# Fitting an antibody Fv to a YlxR family protein

A helical glutamate stood out on the target, a YlxR family protein, as a charged residue contacted by both antibody chains, VH and VL. All structures and binding changes described here were computed predictions, not measurements.

Target sequence: MNGQPSLPDCLRFGRNHANKTKGAPQLHTPVRTCIGCRTTAPAHDLVRIALTQTEPPRAVFDRAKNLPGRGAWLHHTPECLALALKKNALARAFRTRVEANELVIPA

Starting design: VH: QITLKESGPTLVKPTQTLTLTCTFSGFSLSTSGVVISWIRQPPGKALEWLASIPGNGLNINNPSLKSRLTVTKDTSKNQVVLTMTNMDPVDTATYYCARRDIGRPSFSAFDVWGQGTLVTVSS VL: DIQMTQSPSSLSTSVGDRVTITCRASQGIGNYLAWYQQKPGKAPKLLIYAASSLQSGVASRFSGSGSGTDFTFTISSLQPEDVATYFCQQGLSLPLTFGQGTKLEIK

Predicted structure:
């Protein structure tokens, strides 16, 4: 059940896709960067943002962490949401224009 | 023990720039789970949120005052500094720094406050 | 901006009485509501967070309830040391906003 290769490496791996990943079990929690404050935290301390499959795509909170596609990660505070919107961080994270009118810190 | 303390001038003249320092101990701003905010209270009136600075992030100012406010931090000195330009008598208030721990269920509430400092803006 | 409206603005009751103060948000804030006690010349003290959770070290006679837009703060049996101003605060969105306060006195 292999995910797609990293999109940033598409051009880089044109000759060499066989990155060695050790198959050993991992004993660490996934770490993500908050797109608001740009600091890292364990993924379970952040909320995931995903794009809808609509045209145009809209940013929504993905509380179940199961929506497809690229995710962005955010501390669930109004400060981090405000920083992400002010800096246009969603468009950078998703590499496209993004409608964010419906984003409110989850209750 | 976690503490915060405000320091700076208690009297400024109209049009002057106010600089207040929040010195804290018992935690570090390099931790991503902490937000420091500046909050003021005019005499006999409601509290007003001025600005927040997440531990490792950039500050966010109240839009009604954002052109007047600058918040900076020095994590090595455990300090957050508020600068507010063009002071006016309506800015007379007690100024507080306060903390939220965004990694806890109380993340939306200020769990530790400084003692506050009264700043009077008068000719 | 989310406006927080408290009722009553002042209250005078007797030691041992049950005190009830209400707070209404101008739009839904989930449970992102805190209650504070402030004595003259002192900083606010957090009593209740997340609408109903008692802060560590706070007496059990204090309680909170509600969600959405309507919130209630209760002192089950008023003590002399409870003379203060009480106010609510929403923590859902910026700007963070506070109620105007309820001044509580003993008759």
């Amino acid at each position: 059940m292999n995910g797609q290769p990293s999109l940033p490496d598409c051009l880089r791996f044109g000759r060499n896709h066989a990155n060695k990943t050790k198959g050993a079990p991992q004993l660490h929690t996934p770490v993500r960067t908050c797109i608001g404050c740009r600091t890292t935290a364990p993924a379970h301390d952040l909320v995931r943002i995903a794009l809808t499959q609509t045209e145009p795509p809209r940013a929504v909170f993905d509380r179940a962490k199961n929506l497809p596609g690229r995710g962005a990660w955010l501390h669930h505070t109004p400060e981090c949401l405000a920083l992400a919107l002010k800096k246009n961080a969603l468009a950078r994270a998703f590499r496209t224009r993004v409608e964010a009118n419906e984003l409110v810190i989850p209750a | 023990q976690i503490t915060l303390k405000e320091s700076g001038p208690t009297l400024v003249k109209p049009t002057q720039t106010l600089t207040l320092t929040c010195t804290f101990s018992g935690f570090s701003l390099s931790t991503s789970g902490v937000v420091i905010s500046w909050i003021r209270q005019p005499p006999g009136k409601a509290l007003e949120w001025l600005a927040s600075i997440p531990g490792n992030g950039l500050n966010i100012n109240n839009p009604s005052l954002k052109s007047r406010l600058t918040v900076t931090k020095d994590t090595s000195k455990n300090q957050v500094v508020l600068t507010m330009t063009n002071m006016d008598p309506v800015d007379t208030a007690t100024y507080y720094c306060a903390r939220r721990d965004i990694g806890r269920p109380s993340f939306s509430a200020f769990d530790v406050w400084g003692q506050g400092t009264l700043v009077t803006v008068s000719s | 901006d989310i406006q927080m409206t408290q009722s009553p603005s002042s209250l005078s009751t007797s030691v041992g009485d049950r005190v009830t103060i209400t707070c209404r948000a101008s739009q839904g804030i989930g449970n992102y509501l805190a209650w504070y006690q402030q004595k003259p010349g002192k900083a606010p003290k957090l009593l209740i967070y997340a609408a109903s959770s008692l802060q560590s070290g706070v007496a059990s006679r204090f309680s909170g309830s509600g969600s959405g837009t309507d919130f209630t703060f209760t002192i089950s049996s008023l003590q002399p040391e409870d003379v203060a101003t009480y106010f609510c605060q929403q923590g859902l969105s910026l700007p963070l906003t506070f109620g105007q306060g309820t001044k509580l006195e003993i008759k």

Numbering runs sequentially along each chain. Antibody residues carry a VH or VL prefix, and unprefixed residues belong to the target. Initially, the glutamate, Glu79, formed a salt bridge with VH Arg100 and a hydrogen bond with VH Ser52. Each mutant was built from and compared with the reference, the best design up to that point.

## 1. VL Y32T and VL L94I

This pair was computed to be strongly unfavorable. VL Tyr32 had rested against Ile105 and Ala107 and hydrogen-bonded to the Pro106 backbone, while VL Leu94 had covered Pro78 and Glu79. The mutant could not be placed reliably. Threonine's shorter reach or isoleucine's branching near the backbone may have spoiled the fit.

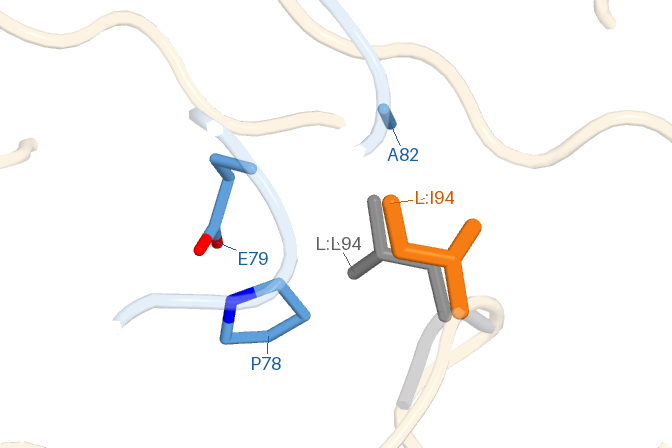
VL L94I overlaid on the reference pose near Pro78, Glu79 and Ala82, with the old side chain gray, the new one orange and target residues blue. Throughout, dashed lines are the polar contacts of just the one model drawn; the discussion ignores those that don't recur across predictions.

## 2. VH V35R and VH S52Y

Together, these mutations were computed to be highly unfavorable. VH Ser52 had hydrogen-bonded to Glu79, which VH Val35 only grazed. No dependable complex emerged, suggesting that the larger side chains crowded the glutamate despite arginine's complementary charge.

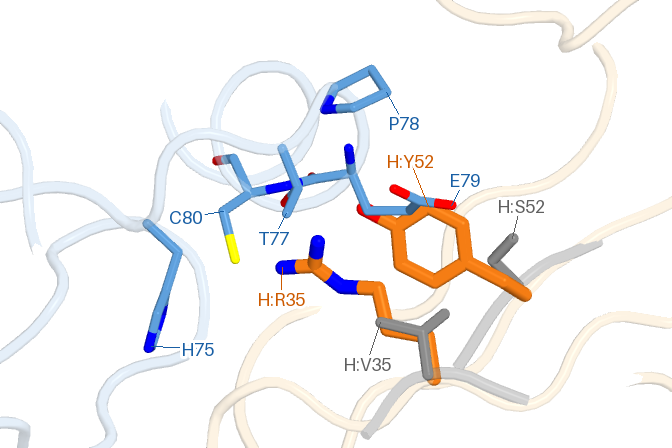
VH S52Y and VH V35R overlaid on the reference pose around Thr77, Pro78 and Glu79.

## 3. VL Y32I and VL G91I

The double isoleucine mutant was computed to be favorable and became the reference. VL Ile32 gave up the tyrosine's contacts with Ile105, Pro106 and Ala107, and VL Ile91, like the glycine, only brushed Pro78. Elsewhere, VH Asn56 and VH Gly57 gained backbone-to-backbone hydrogen bonds with Cys37, and VH Phe107 met Ile105. The benefit may therefore have come indirectly, from a reseating of the antibody.

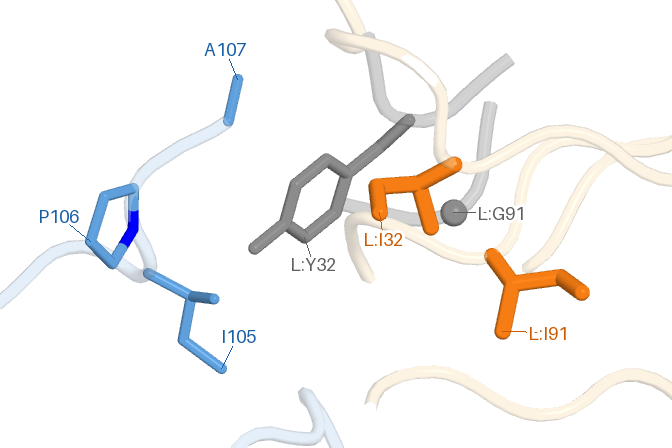
VL Y32I and VL G91I, shown with Ile105, Pro106 and Ala107.

## 4. VH S106Y and VL I32Y

These tyrosines were computed to be favorable, and both were carried forward. VH Ser106 had hydrogen-bonded to His76, whereas VH Tyr106 lay against His76 and Asp45 and bonded to the Asp45 backbone. The restored VL Tyr32 regained Ile105. Either ring could have helped by reaching surface that the smaller side chain missed.

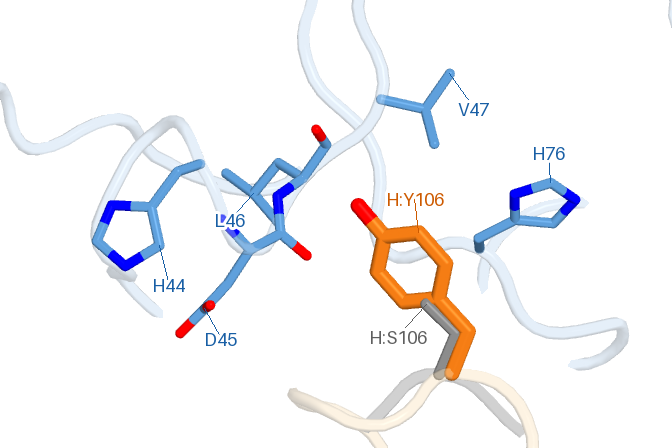
VH S106Y beside His44, Asp45 and His76.

## 5. VH R100Y and VL L96M

The computed effect of this pair was severely unfavorable. VH Arg100 had supplied the salt bridge to Glu79, while VL Leu96 scarcely reached Pro78 and Glu79. The mutant had no reliable binding geometry. Lost charge pairing was a plausible cause, although the methionine was not tested separately.

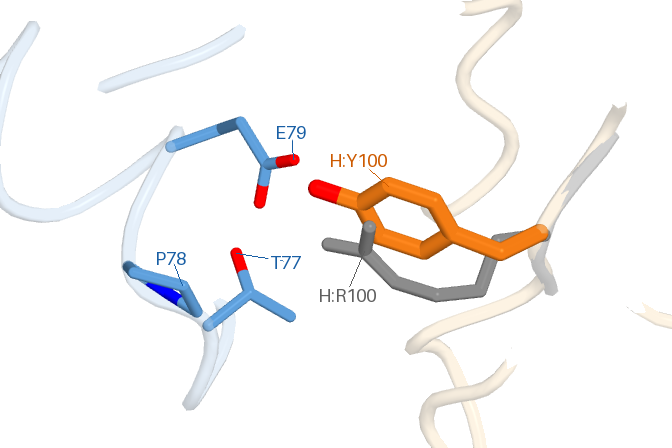
VH R100Y overlaid on the reference pose near Thr77, Pro78 and Glu79.

## 6. VH S32N and VH N56M

This mutant was computed to be strongly unfavorable. VH Asn32 hydrogen-bonded to Thr39 and the Thr40 backbone, where serine had made little contact. However, VH Met56 leaned on Thr39, abandoning the asparagine's backbone bond to Cys37 and contact with Arg38. VH Pro54 also left Cys37, Glu79 and Leu83. Displacement of CDR-H2 apparently outweighed the new bonds.

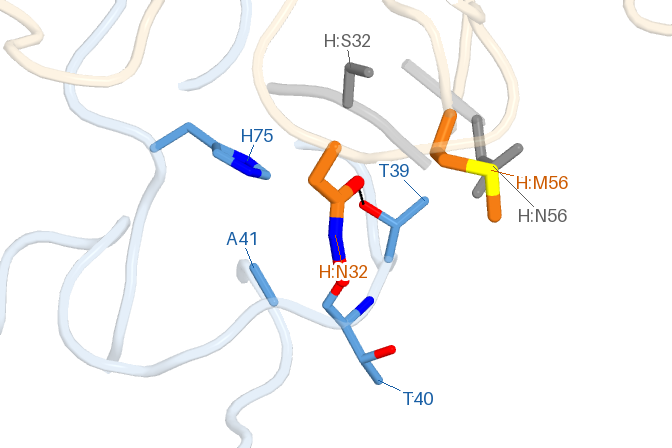
VH N56M and VH S32N near Thr39 and Thr40, with the reference antibody overlaid on the new pose.

## 7. VH L58I and VH I102L

Swapping these isomers was computed to be about neutral, so the reference stayed. VH Ile58 touched Leu83 instead of Lys87. VH Leu102 kept the contacts with His75 and Thr77 and added Cys37 and Cys80. Touching more of the target did not in itself improve predicted binding.

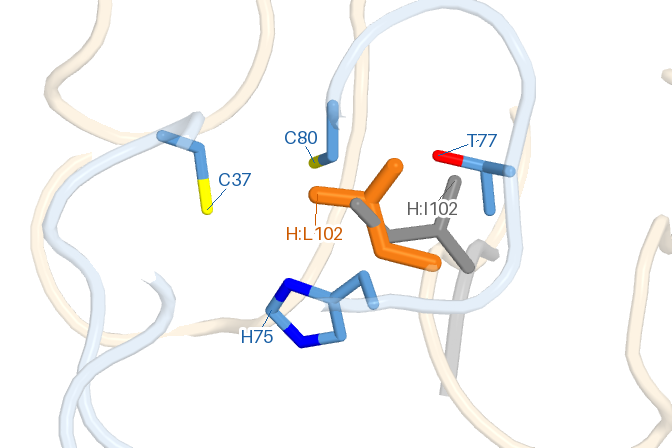
VH I102L among Cys37, His75, Thr77 and Cys80.

## 8. VH N59S and VH I60V

These smaller side chains were computed to be favorable and entered the reference. VH Ile60 had contacted Glu79 and Leu83, while VH Val60 settled against Ala82 and Leu83. VH Ser59 remained peripheral, near Lys86. Valine may have suited the nonpolar patch of the helix better, but the serine could also have contributed.

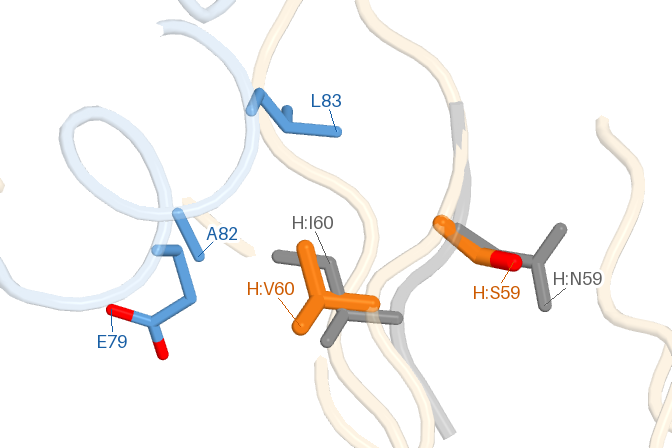
VH I60V and VH N59S beside Glu79, Ala82 and Leu83.

## 9. VH L58V and VH V60Y

In combination, these mutations were computed to be very unfavorable. VH Leu58 had only skimmed Leu83 and Lys87, whereas VH Val60 had sat against Ala82 and Leu83. The mutant's placement was uncertain, perhaps because an aromatic ring could not fit the valine's space.

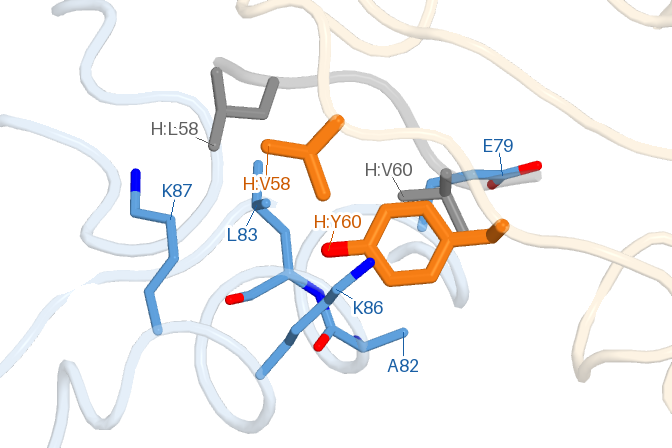
VH V60Y and VH L58V, shown with Ala82, Leu83 and Lys87.

## 10. VH P105L and VL L92M

Computed binding was essentially unchanged by this pair, which was not kept. VH Leu105 lost the proline's faint contact with Asp45, and VL Met92 covered Ile105 and Ala107 as leucine had. Although VH Val60 slipped off Ala82, both mutated positions seemed to tolerate another nonpolar side chain.

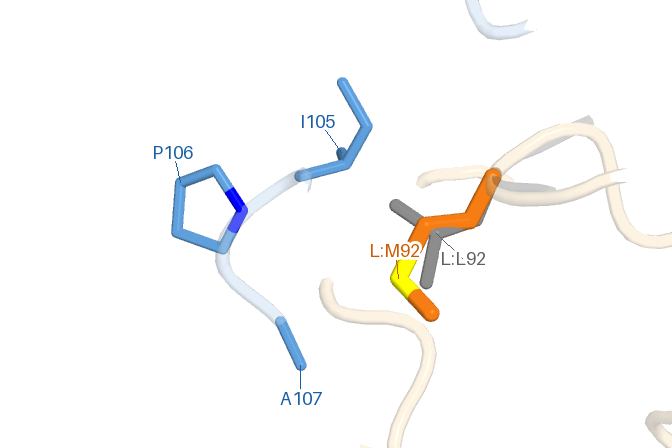
VL L92M beside Ile105, Pro106 and Ala107.

## 11. VH V60L and VL G30M

These enlargements were computed to be strongly unfavorable. VH Leu60 added Glu79 to the valine's contacts, and VL Met30 reached Pro106, where glycine had only grazed Ala107. Meanwhile, VH Asn56 lost a backbone hydrogen bond to Thr39. Extra bulk at either position may have shifted CDR-H2.

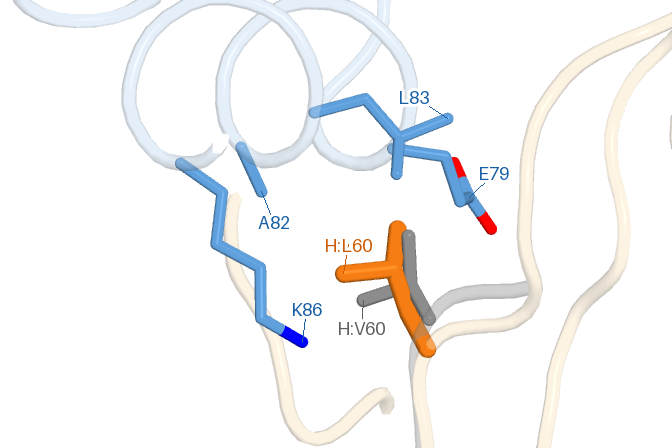
VH V60L among Glu79, Ala82, Leu83 and Lys86.

## 12. VH S59R and VL G30P

For this pair, the computed outcome was highly unfavorable. VH Arg59 made little contact, much like the serine, and VL Pro30 engaged Ala107 more fully than glycine had. Those local changes explained little. The cost may have lain elsewhere, as VH Asn56 lost its bond to Thr39 and VH Val60 left Ala82.

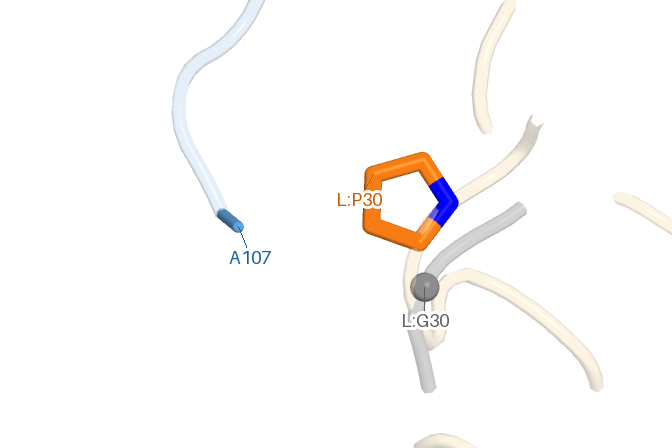
VL G30P next to Ala107.

## 13. VH V35Y and VH S37Y

Introducing these tyrosines was computed to be unfavorable. VH Val35 had contacted Glu79, which VH Ser37 hardly reached. VH Tyr35 now hydrogen-bonded to Thr77 and VH Tyr37 to Glu79, but VH Asn56 lost its packing against Arg38 and VH Val60 left Ala82. The rings seemingly gained their bonds at the expense of the neighboring fit.

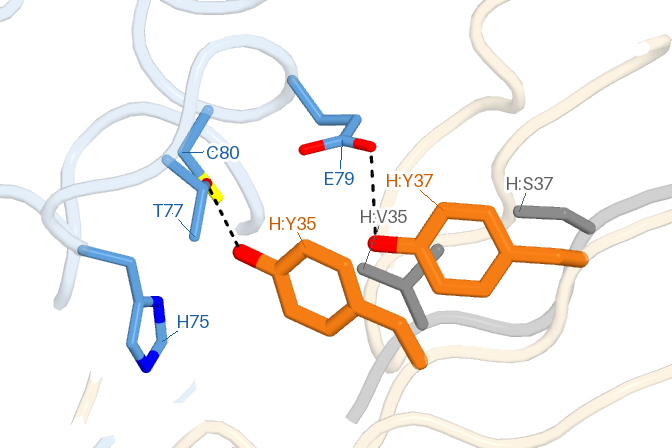
VH V35Y and VH S37Y near Thr77 and Glu79.

## 14. VH S52Q and VH N56Y

This mutant was computed to be severely unfavorable. The antibody adopted a different pose, with VH Gln52 just reaching His44 and VH Tyr56 lying against Val47, Phe61, Arg63 and His76. The new contacts apparently could not replace the old hydrogen bonds to Glu79 and the Cys37 to Thr39 segment.

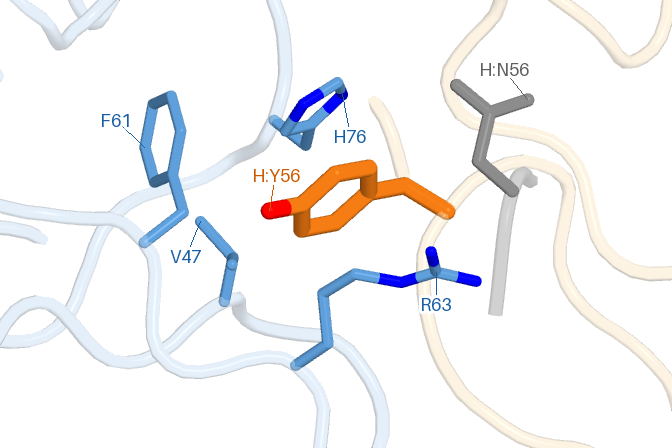
VH N56Y among Val47, Phe61, Arg63 and His76, with the reference antibody overlaid on the new pose.

## 15. VH S32Y and VH S52R

Replacing both serines was computed to be very unfavorable. VH Ser32 had been at the fringe of Thr39, and VH Ser52 had bonded to Glu79. No trustworthy pose was obtained. Like tyrosine and glutamine earlier, arginine may have been too large for VH position 52, though each came with another mutation.

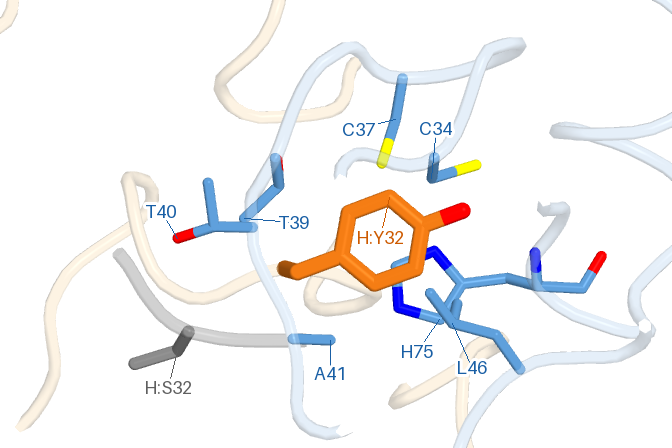
VH S32Y overlaid on the reference pose near Cys37, Thr39 and Thr40.

## 16. VH I102L and VL I91T

The computed effect of these mutations was unfavorable. VH Leu102 retained His75 and Thr77, and VL Thr91 brushed Pro78 as isoleucine had, but VH Val60 lost Ala82. Because VH I102L had appeared in a neutral mutant, the threonine was the likelier cause, although the backgrounds differed.

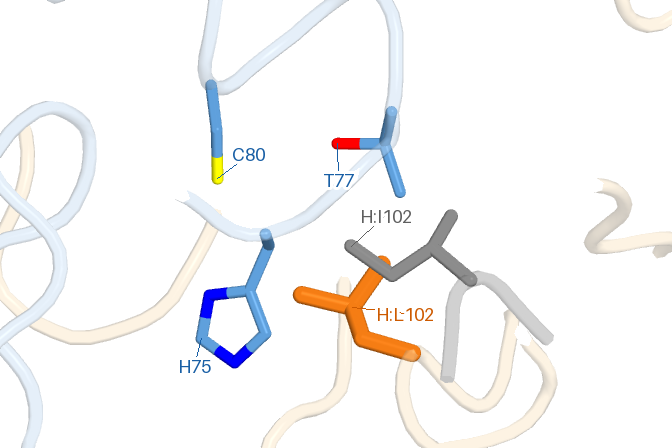
VH I102L beside His75, Thr77 and Cys80.

## 17. VH L58Q and VH V60H

These polar replacements were computed to be strongly unfavorable. VH Val60 had covered Ala82 and Leu83, with VH Leu58 at the edge of that patch. The complex could not be modelled with confidence, possibly because a larger, polar histidine matched the nonpolar surface poorly.

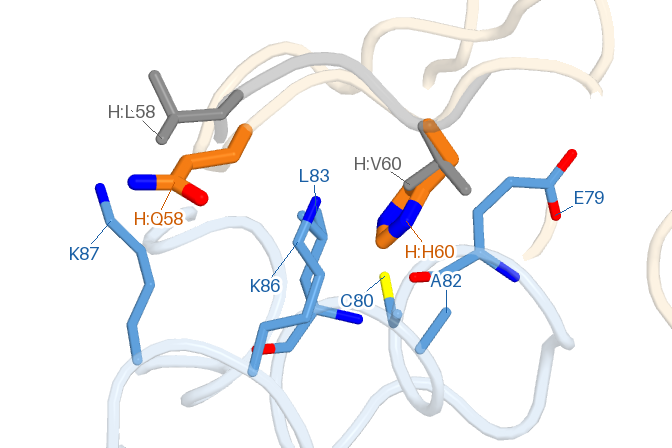
VH V60H and VH L58Q overlaid on the reference pose near Ala82, Leu83 and Lys87.

## 18. VH G57E and VH V60W

This combination was computed to be highly unfavorable. VH Gly57 had paired with the Cys37 backbone, and VH Val60 had fitted against the helix. The mutant found no convincing orientation. Glutamate may have disturbed a loop shape that glycine allowed, or tryptophan may have overfilled the space beside Ala82 and Leu83.

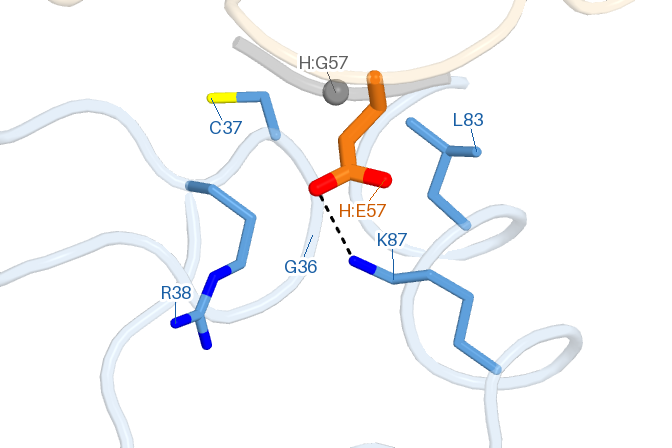
VH G57E, shown with Gly36, Cys37 and Arg38.

## The best design and what the predictions favored

Mutant 8 was the best overall, with predicted binding far better than the start and a confidently modelled interface. It carried VH N59S, VH I60V, VH S106Y and VL G91I.

Final design: VH: QITLKESGPTLVKPTQTLTLTCTFSGFSLSTSGVVISWIRQPPGKALEWLASIPGNGLSVNNPSLKSRLTVTKDTSKNQVVLTMTNMDPVDTATYYCARRDIGRPYFSAFDVWGQGTLVTVSS VL: DIQMTQSPSSLSTSVGDRVTITCRASQGIGNYLAWYQQKPGKAPKLLIYAASSLQSGVASRFSGSGSGTDFTFTISSLQPEDVATYFCQQILSLPLTFGQGTKLEIK

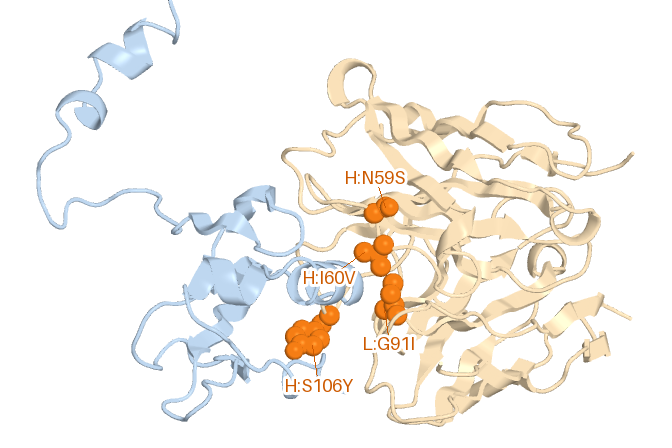
The final complex, with the target pale blue, the antibody pale orange and side chains that differ from the start as orange spheres.

The predictions favored meeting Glu79 with a positive charge from VH Arg100 and a small hydrogen-bond donor at VH Ser52, flanked by nonpolar VH Val35 and VL Leu94. In CDR-H2, they favored VH Asn56 and VH Gly57 for backbone pairing with Cys37, VH Pro54 against Cys37 and Leu83, and compact VH Val60 on Ala82 and Leu83.

Aliphatic side chains suited VH position 102, against His75 and Thr77, and VL position 92, which joined VL Tyr32 on Ile105. VH Tyr106, VH Ser59 and VL Ile91 arrived in favorable pairs but were not among the final model's main contacts, so their individual value remained uncertain.

The changes to avoid, all inferred from paired mutations, were removing the charge opposite Glu79, crowding that glutamate, enlarging VH position 52 or 60, and disturbing the backbone pairing at Cys37. Added contacts tended not to improve predicted binding when they came at the cost of the CDR-H2 fit.